A nanobody against a YchJ-like middle NTF2-like domain-containing protein

The starting design is a nanobody (VHH) that sits along an exposed strand of its target, a YchJ-like middle NTF2-like domain-containing protein from Fusobacterium. All structures and binding outcomes here are computed, and none is measured.

Target sequence: MSNPKTALELMKARYEAYTKGNIEFIKNTHDPKTAKGIDWKEAEEWSKNSKWLGLEIVETIAGTQFDKEGIVEFKARYVDLISGEEVVHHERSYFVKKGRHWYYKGWLPIK

Starting nanobody: DVQLVESGGGLVQPGGSLRLSCAASGRTSRIFATGWFRQAPGKAREFVVAINRYGNTSDAVSLEGRFTISRDNAKNTVYLQINSLRPEDTAVYYCASALRPLLPSRLRAHYYDYWGQGTLVTVSS

Co-folded model of the target and the binder:
Amino acid sequence: MSNPKTALELMKARYEAYTKGNIEFIKNTHDPKTAKGIDWKEAEEWSKNSKWLGLEIVETIAGTQFDKEGIVEFKARYVDLISGEEVVHHERSYFVKKGRHWYYKGWLPIK
Amino acid sequence: DVQLVESGGGLVQPGGSLRLSCAASGRTSRIFATGWFRQAPGKAREFVVAINRYGNTSDAVSLEGRFTISRDNAKNTVYLQINSLRPEDTAVYYCASALRPLLPSRLRAHYYDYWGQGTLVTVSS
């Protein structure tokens, strides 16, 4: 993947990485300060045991190539292949730019 | 370390509404996410909905948006609002809490560390 220039581009690239089980990309684009406690083995299993149905962008705030922070609110749909249950995940995500690279930093309140 | 008590179950008519509560006590500041599961007689436990402490949610699509989760942090309580009740919603409803900041789309029961005893919802046919 090319280097994402915006928070939205990084969000889309991370979604694509999940669809392909590329957890190394997910780890490398996650801010280390907020990655504590994440079980990357289970994240890989979740990614590979899901049928990914799509990504809907609900809102973007800042996060342009000229910004250092960005917010992307989205809904991701997938089917858990173990249970057969279809799930909608709704998240408001915070991104930060360090140097020339964007990183996922964590969750923000949905309201 | 964390105790969860569900309440609000009961007998309701089809089309009705019910609000379930999941009251947490103990080391509640450690709770990262709360989920609702249900188990109908003779069936496997199934995921309903989850919310993390930031309000980010994961919802089972088969429930058609009829189930809404919310939080009251001051009361250490998570709610499940169930609308347009159907006979197939008859089940024991369980709340569960997860302590680690895992992915918010935690639909699998083994990610949850503490479980309530359950509350029975019966929808008359």

Numbering runs sequentially along each chain, without an antibody scheme. Binder T57, D59 and V61, in and just after CDR2, pair through backbone hydrogen bonds with target H90, V88 and E86. Binder F32, Y54 and N56 gather around target W107, while CDR3 reaches the target helix bearing E42 and W46 and forms a salt bridge to target D80. All replacements are in the binder, and each trial is compared with the best design so far, called the reference.

Trial 1. According to the prediction, F32->L in CDR1 with P104->H in CDR3 makes the binder far worse at holding the target. Originally F32 rests against target W107 and P104 against target H89. The variant cannot be placed reliably, so its contacts are unknown and neither replacement can be singled out. The starting design remains the reference.

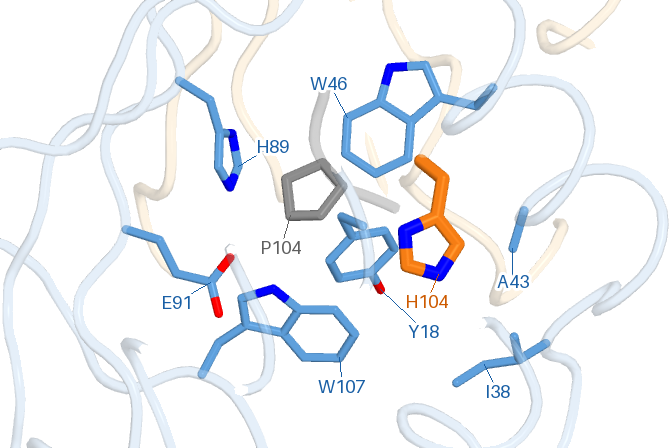
P104->H near target W46 and H89, with the variant laid onto the earlier pose; in close-ups the old side chain is gray, the new one orange and target residues blue. Each close-up shows one of several predicted models, with close polar atoms joined by dashes; some don't hold up in repeat predictions, and the text doesn't count them.

Trial 2. The predicted outcome of P104->F alone is a gain in binding. Where proline meets only target H89, phenylalanine also reaches Y18, W46, W52, F74 and A76, and its backbone hydrogen-bonds to target Y78. The larger nonpolar side chain probably fills a mostly aromatic pocket that proline leaves open. This variant becomes the reference.

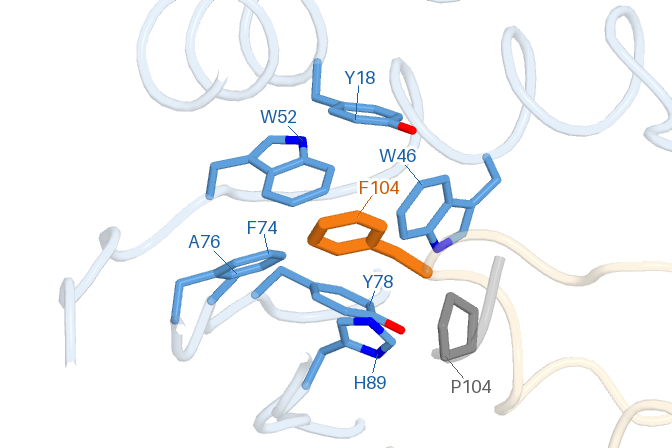
P104->F among target Y18, W46, W52, F74 and H89, with the old binder laid onto the new pose.

Trial 3. In a word, the predicted result of S105->F with R106->Y, both in CDR3, is better. Serine touches only target W46, whereas F105 extends to S47, W52 and Y78 as well. Y106 settles against target H89, which arginine only grazes. Added aromatic packing plausibly explains the gain, though the share of each replacement is unknown. Both are carried forward.

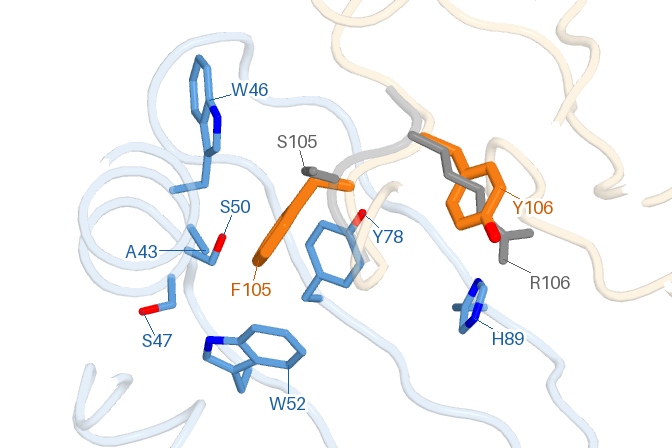
S105->F and R106->Y with target W46, S47, W52, Y78 and H89.

Trial 4. The variant with A98->G and L107->V in CDR3 should bind more tightly than the reference. Neither residue at 98 has a lasting contact with the target. The shorter V107 keeps target D80 and V87 and exchanges Y78 for E85, while binder F104 regains a contact with target A76 lost in trial 3. The loop may seat more easily, but these small shifts do not clearly explain the gain. Both replacements join the reference.

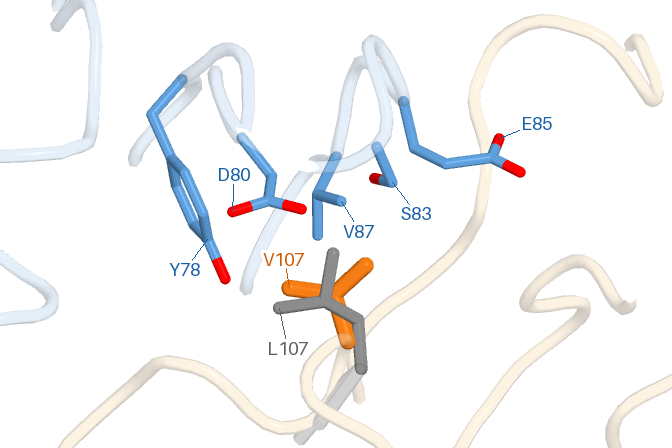
L107->V with target Y78, D80, E85 and V87.

Trial 5. The prediction is that N52->Q in CDR2 with Y111->H in CDR3 greatly weakens the binder's hold. Position 52 is peripheral before and after, and H111 gains a hydrogen bond to target E42 where tyrosine only skims W46. However, binder N56 loses its hydrogen bonds to the backbone of target R92 and L108, and binder R100 loses its salt bridge to target E42. These indirect losses may outweigh the new bond. The reference stands.

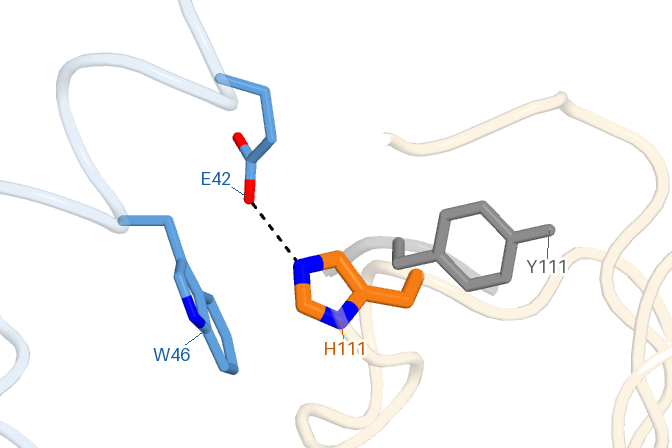
Y111->H with target E42 and W46.

Trial 6. The computed outcome of F32->Y with F104->Y is a large loss of binding. Y32 no longer rests on target W107, and Y104 gives up target W52 and A76 while reaching E91. Each replacement adds just a hydroxyl, which may be hard to accommodate in close nonpolar packing, but either could be responsible. Neither is kept.

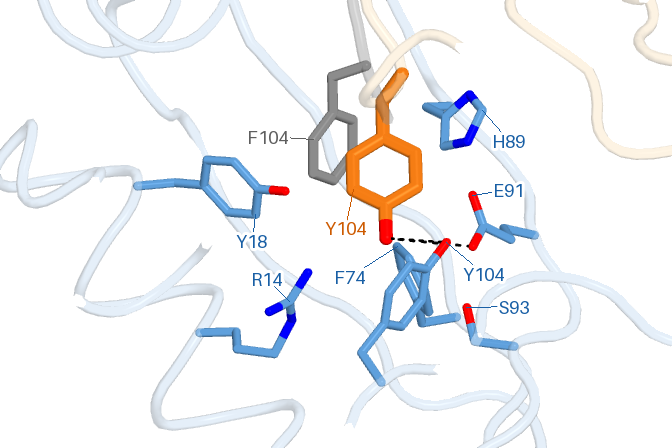
F104->Y with target Y18, F74, H89 and E91.

Trial 7. For R100->L with L103->F, both in CDR3, the one-word prediction is worse. Leucine cannot reproduce the salt bridge from R100 to target E42. L103 lies among target Y18, I38, W40 and Y104, whereas phenylalanine keeps I38 and W40 and trades the tyrosines for H30. The lost charge, the added bulk or both may account for the result. The reference is unchanged.

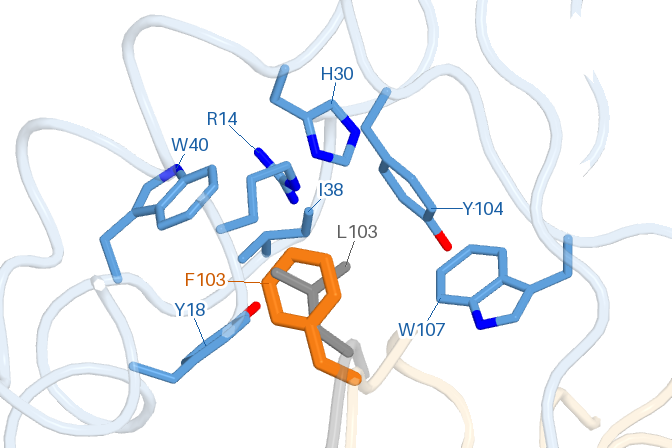
L103->F among target Y18, H30, I38, W40 and Y104.

Trial 8. With L102->F and H110->Y in CDR3, the binder is expected to bind less tightly than the reference. L102 lies against target W46, but phenylalanine leaves it and only brushes target W107. Position 110 stays marginal. Binder residues 103 to 105 also shed contacts, suggesting a less well seated loop. The pair is discarded.

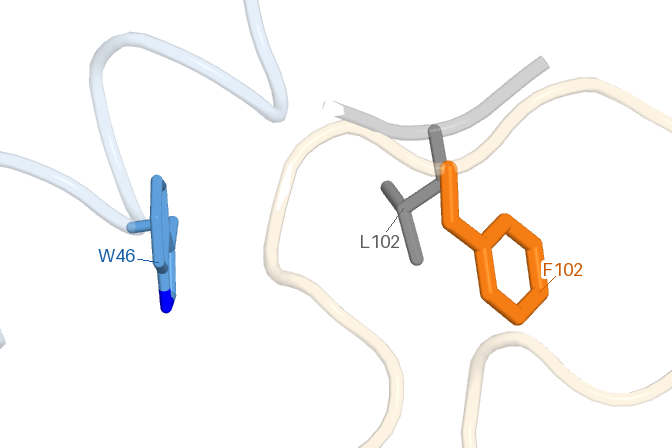
L102->F beside target W46.

Trial 9. According to the prediction, R100->K with L103->V leaves the binder about as good at holding the target. Lysine preserves the salt bridge to target E42 and adds one to D39. Valine loses leucine's packing, although its backbone hydrogen-bonds to target H89. Gains and losses may cancel, or the packing at 103 may be dispensable. The reference is retained.

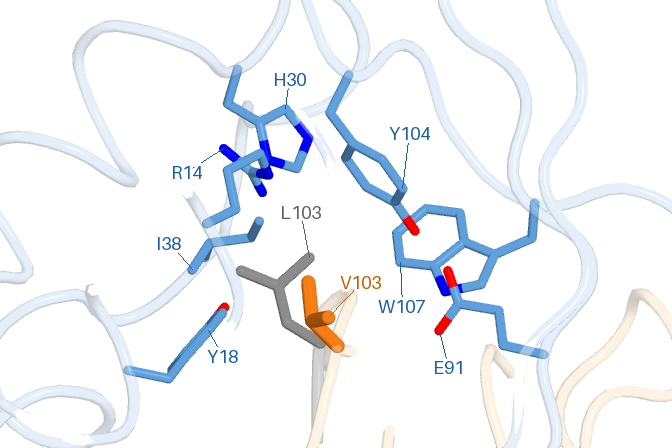
L103->V with target Y18, I38 and Y104.

Trial 10. The predicted outcome of F104->L with R108->N in CDR3 is no real change in binding. Leucine keeps most of the pocket contacts, including target Y18, W52, F74 and H89, so an aromatic ring appears optional. Asparagine stays against target W46 but loses I82 and the salt bridge to D80, suggesting that this bridge is not essential. The reference stays as it is.

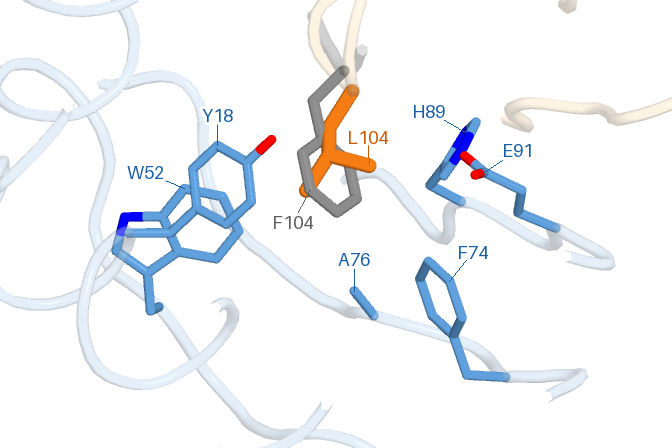
F104->L among target Y18, W52, F74 and H89.

Trial 11. Summed up briefly, F32->Y with S58->Y in CDR2 is predicted to be far worse. Y32 again loses target W107. Y58 leans on target H89 in place of serine's hydrogen bond, and binder F47 parts from target V87. A bulky ring may crowd the paired strands, though the effect of Y32 cannot be separated out. Both are dropped.

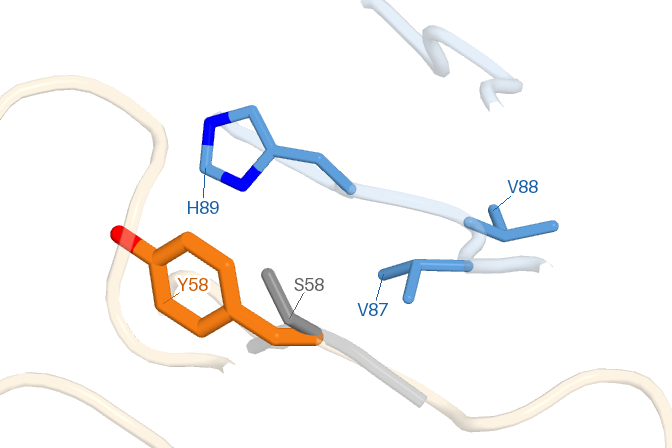
S58->Y beside target V87, V88 and H89.

Trial 12. The variant with L103->A and Y106->R should bind far less tightly than the reference. Alanine retains only target Y18 from leucine's site, and the restored arginine fails to hold target H89 as tyrosine does. Binder F105 also loses target S47 and W52. Since valine is tolerated at 103 in trial 9, lost packing there may not be the whole explanation. The reference stands.

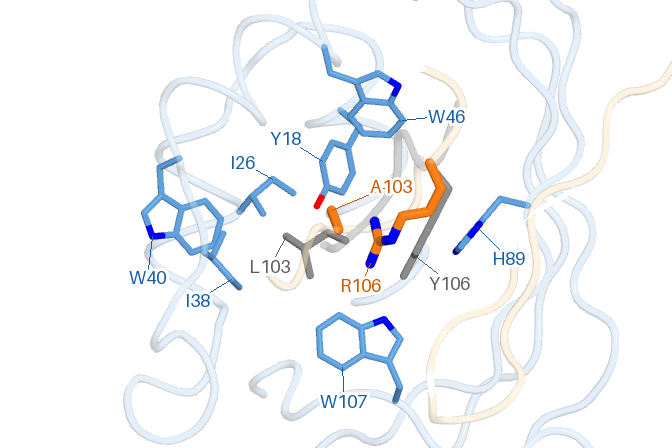
L103->A and Y106->R with target Y18, I38, W40 and H89.

Trial 13. By the prediction, L102->F with F104->S makes the binder much worse at holding the target. F102 again leaves target W46. Serine hydrogen-bonds to target H89 but abandons Y18, W52, F74 and A76. The loss exceeds that in trial 8, which shares F102, consistent with a cost for emptying the pocket. Neither replacement is kept.

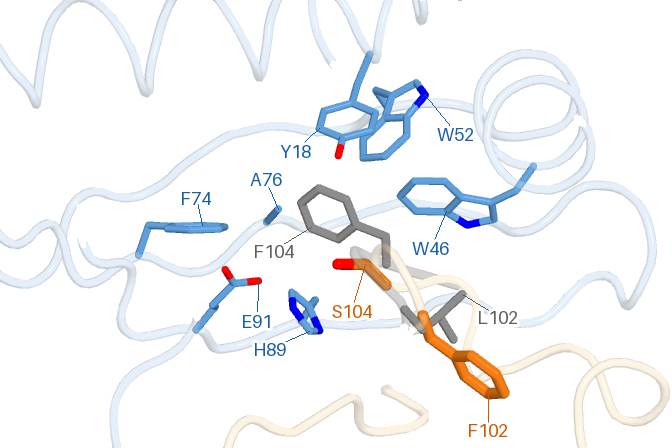
F104->S and L102->F with target Y18, W46, W52, F74 and H89.

Trial 14. The modelled outcome of F32->L with F105->Q is a loss of binding. Leucine does not maintain the contact with target W107. The polar glutamine keeps only target W46, losing the contacts that F105 makes in the reference with Y18, S47, W52 and Y78. Both sites lose aromatic packing, and either may contribute. The reference is unchanged.

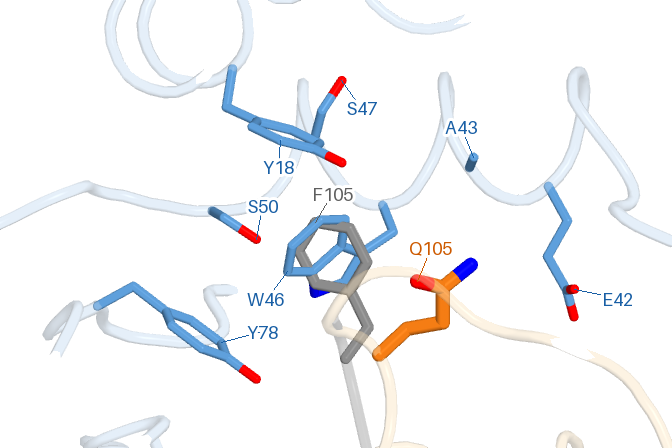
F105->Q with target Y18, W46, S47 and Y78.

Trial 15. The short verdict on S58->D with R108->E is a far worse predicted binder. The hydrogen bond to target H89 and the salt bridge to target D80 vanish, neither new residue engages the target consistently, and the binder shifts position. Because neutral asparagine is tolerated at 108 in trial 10, repulsion from D80 or disruption at 58 is a likelier cause than the missing bridge. The pair is discarded.

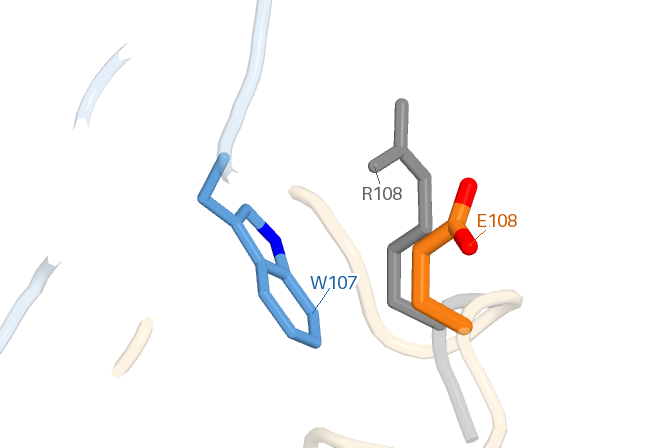
R108->E with target W107, the old binder laid onto the new pose.

Trial 16. The S58->P variant is expected to bind far less tightly than the reference. It yields no trustworthy model of the complex, so the explanation is tentative. Proline lacks the hydroxyl that bonds to target H89, and its ring may distort the backbone between binder T57 and D59, both paired with the target strand. Serine is retained.

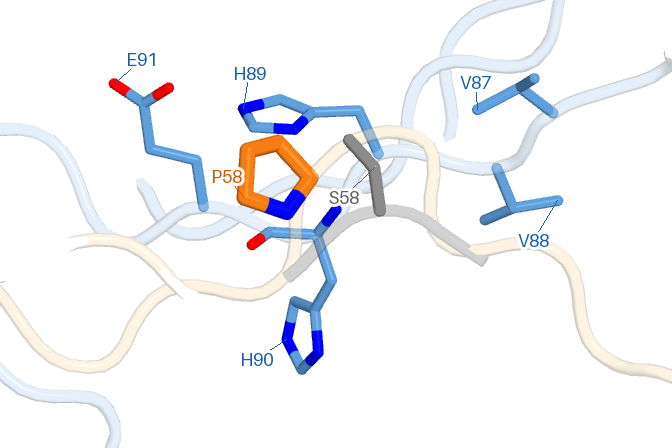
S58->P near target V88, H89 and H90, with the variant laid onto the earlier pose.

Trial 17. According to the prediction, the reversion F104->P weakens the binder's hold. Proline touches target W46 and H89 and has a backbone hydrogen bond to Y78, but misses Y18, W52, F74 and A76. This single replacement mirrors trial 2 and supports the value of filling the pocket. Phenylalanine stays.

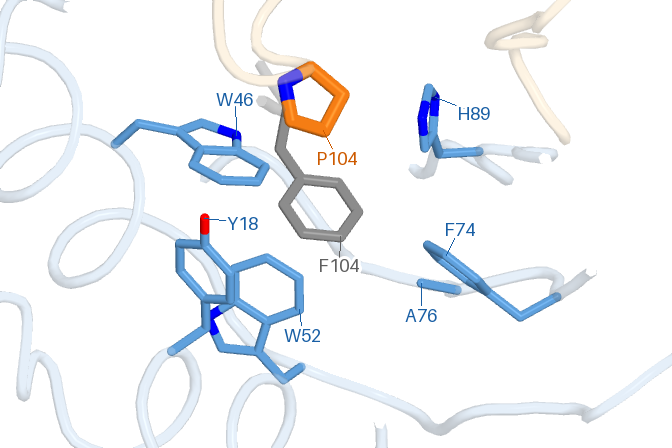
F104->P with target Y18, W46, W52, F74 and H89.

The best design overall is that of trial 4, carrying A98->G, P104->F, S105->F, R106->Y and L107->V. Its interface is modelled with confidence, and it is predicted to bind far better than the start.

Final nanobody: DVQLVESGGGLVQPGGSLRLSCAASGRTSRIFATGWFRQAPGKAREFVVAINRYGNTSDAVSLEGRFTISRDNAKNTVYLQINSLRPEDTAVYYCASGLRPLLFFYVRAHYYDYWGQGTLVTVSS

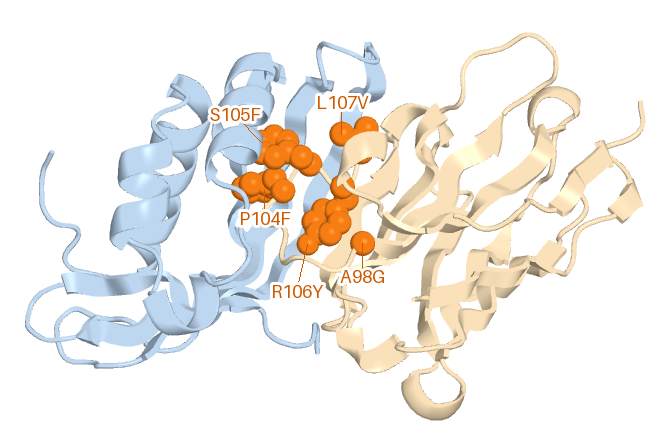
The final complex, with the target pale blue, the binder pale orange and side chains that differ from the start as orange spheres.

The predictions favor a binder that pairs with target strand residues 86 to 90 and fills the neighboring aromatic surface from CDR3. The clearest preference is for a sizeable nonpolar side chain at binder 104, phenylalanine or apparently leucine, against target Y18, W52 and F74. Serine is favored at binder 58, beside target H89. Evidence from paired replacements supports F32 against target W107, L102 and F105 against target W46, Y106 against target H89, and arginine or lysine at 100 facing target E42. Leucine or valine serves at 103, and G98 with V107 is favored as a pair.

The predictions argue against proline at 58 or 104. With less certainty, they also disfavor polar side chains at 104 or 105, tyrosine or aspartate at 58, leucine or tyrosine at 32, phenylalanine at 102, an acid at 108 facing target D80, and changes that cost binder N56 its hydrogen bonds to the target backbone.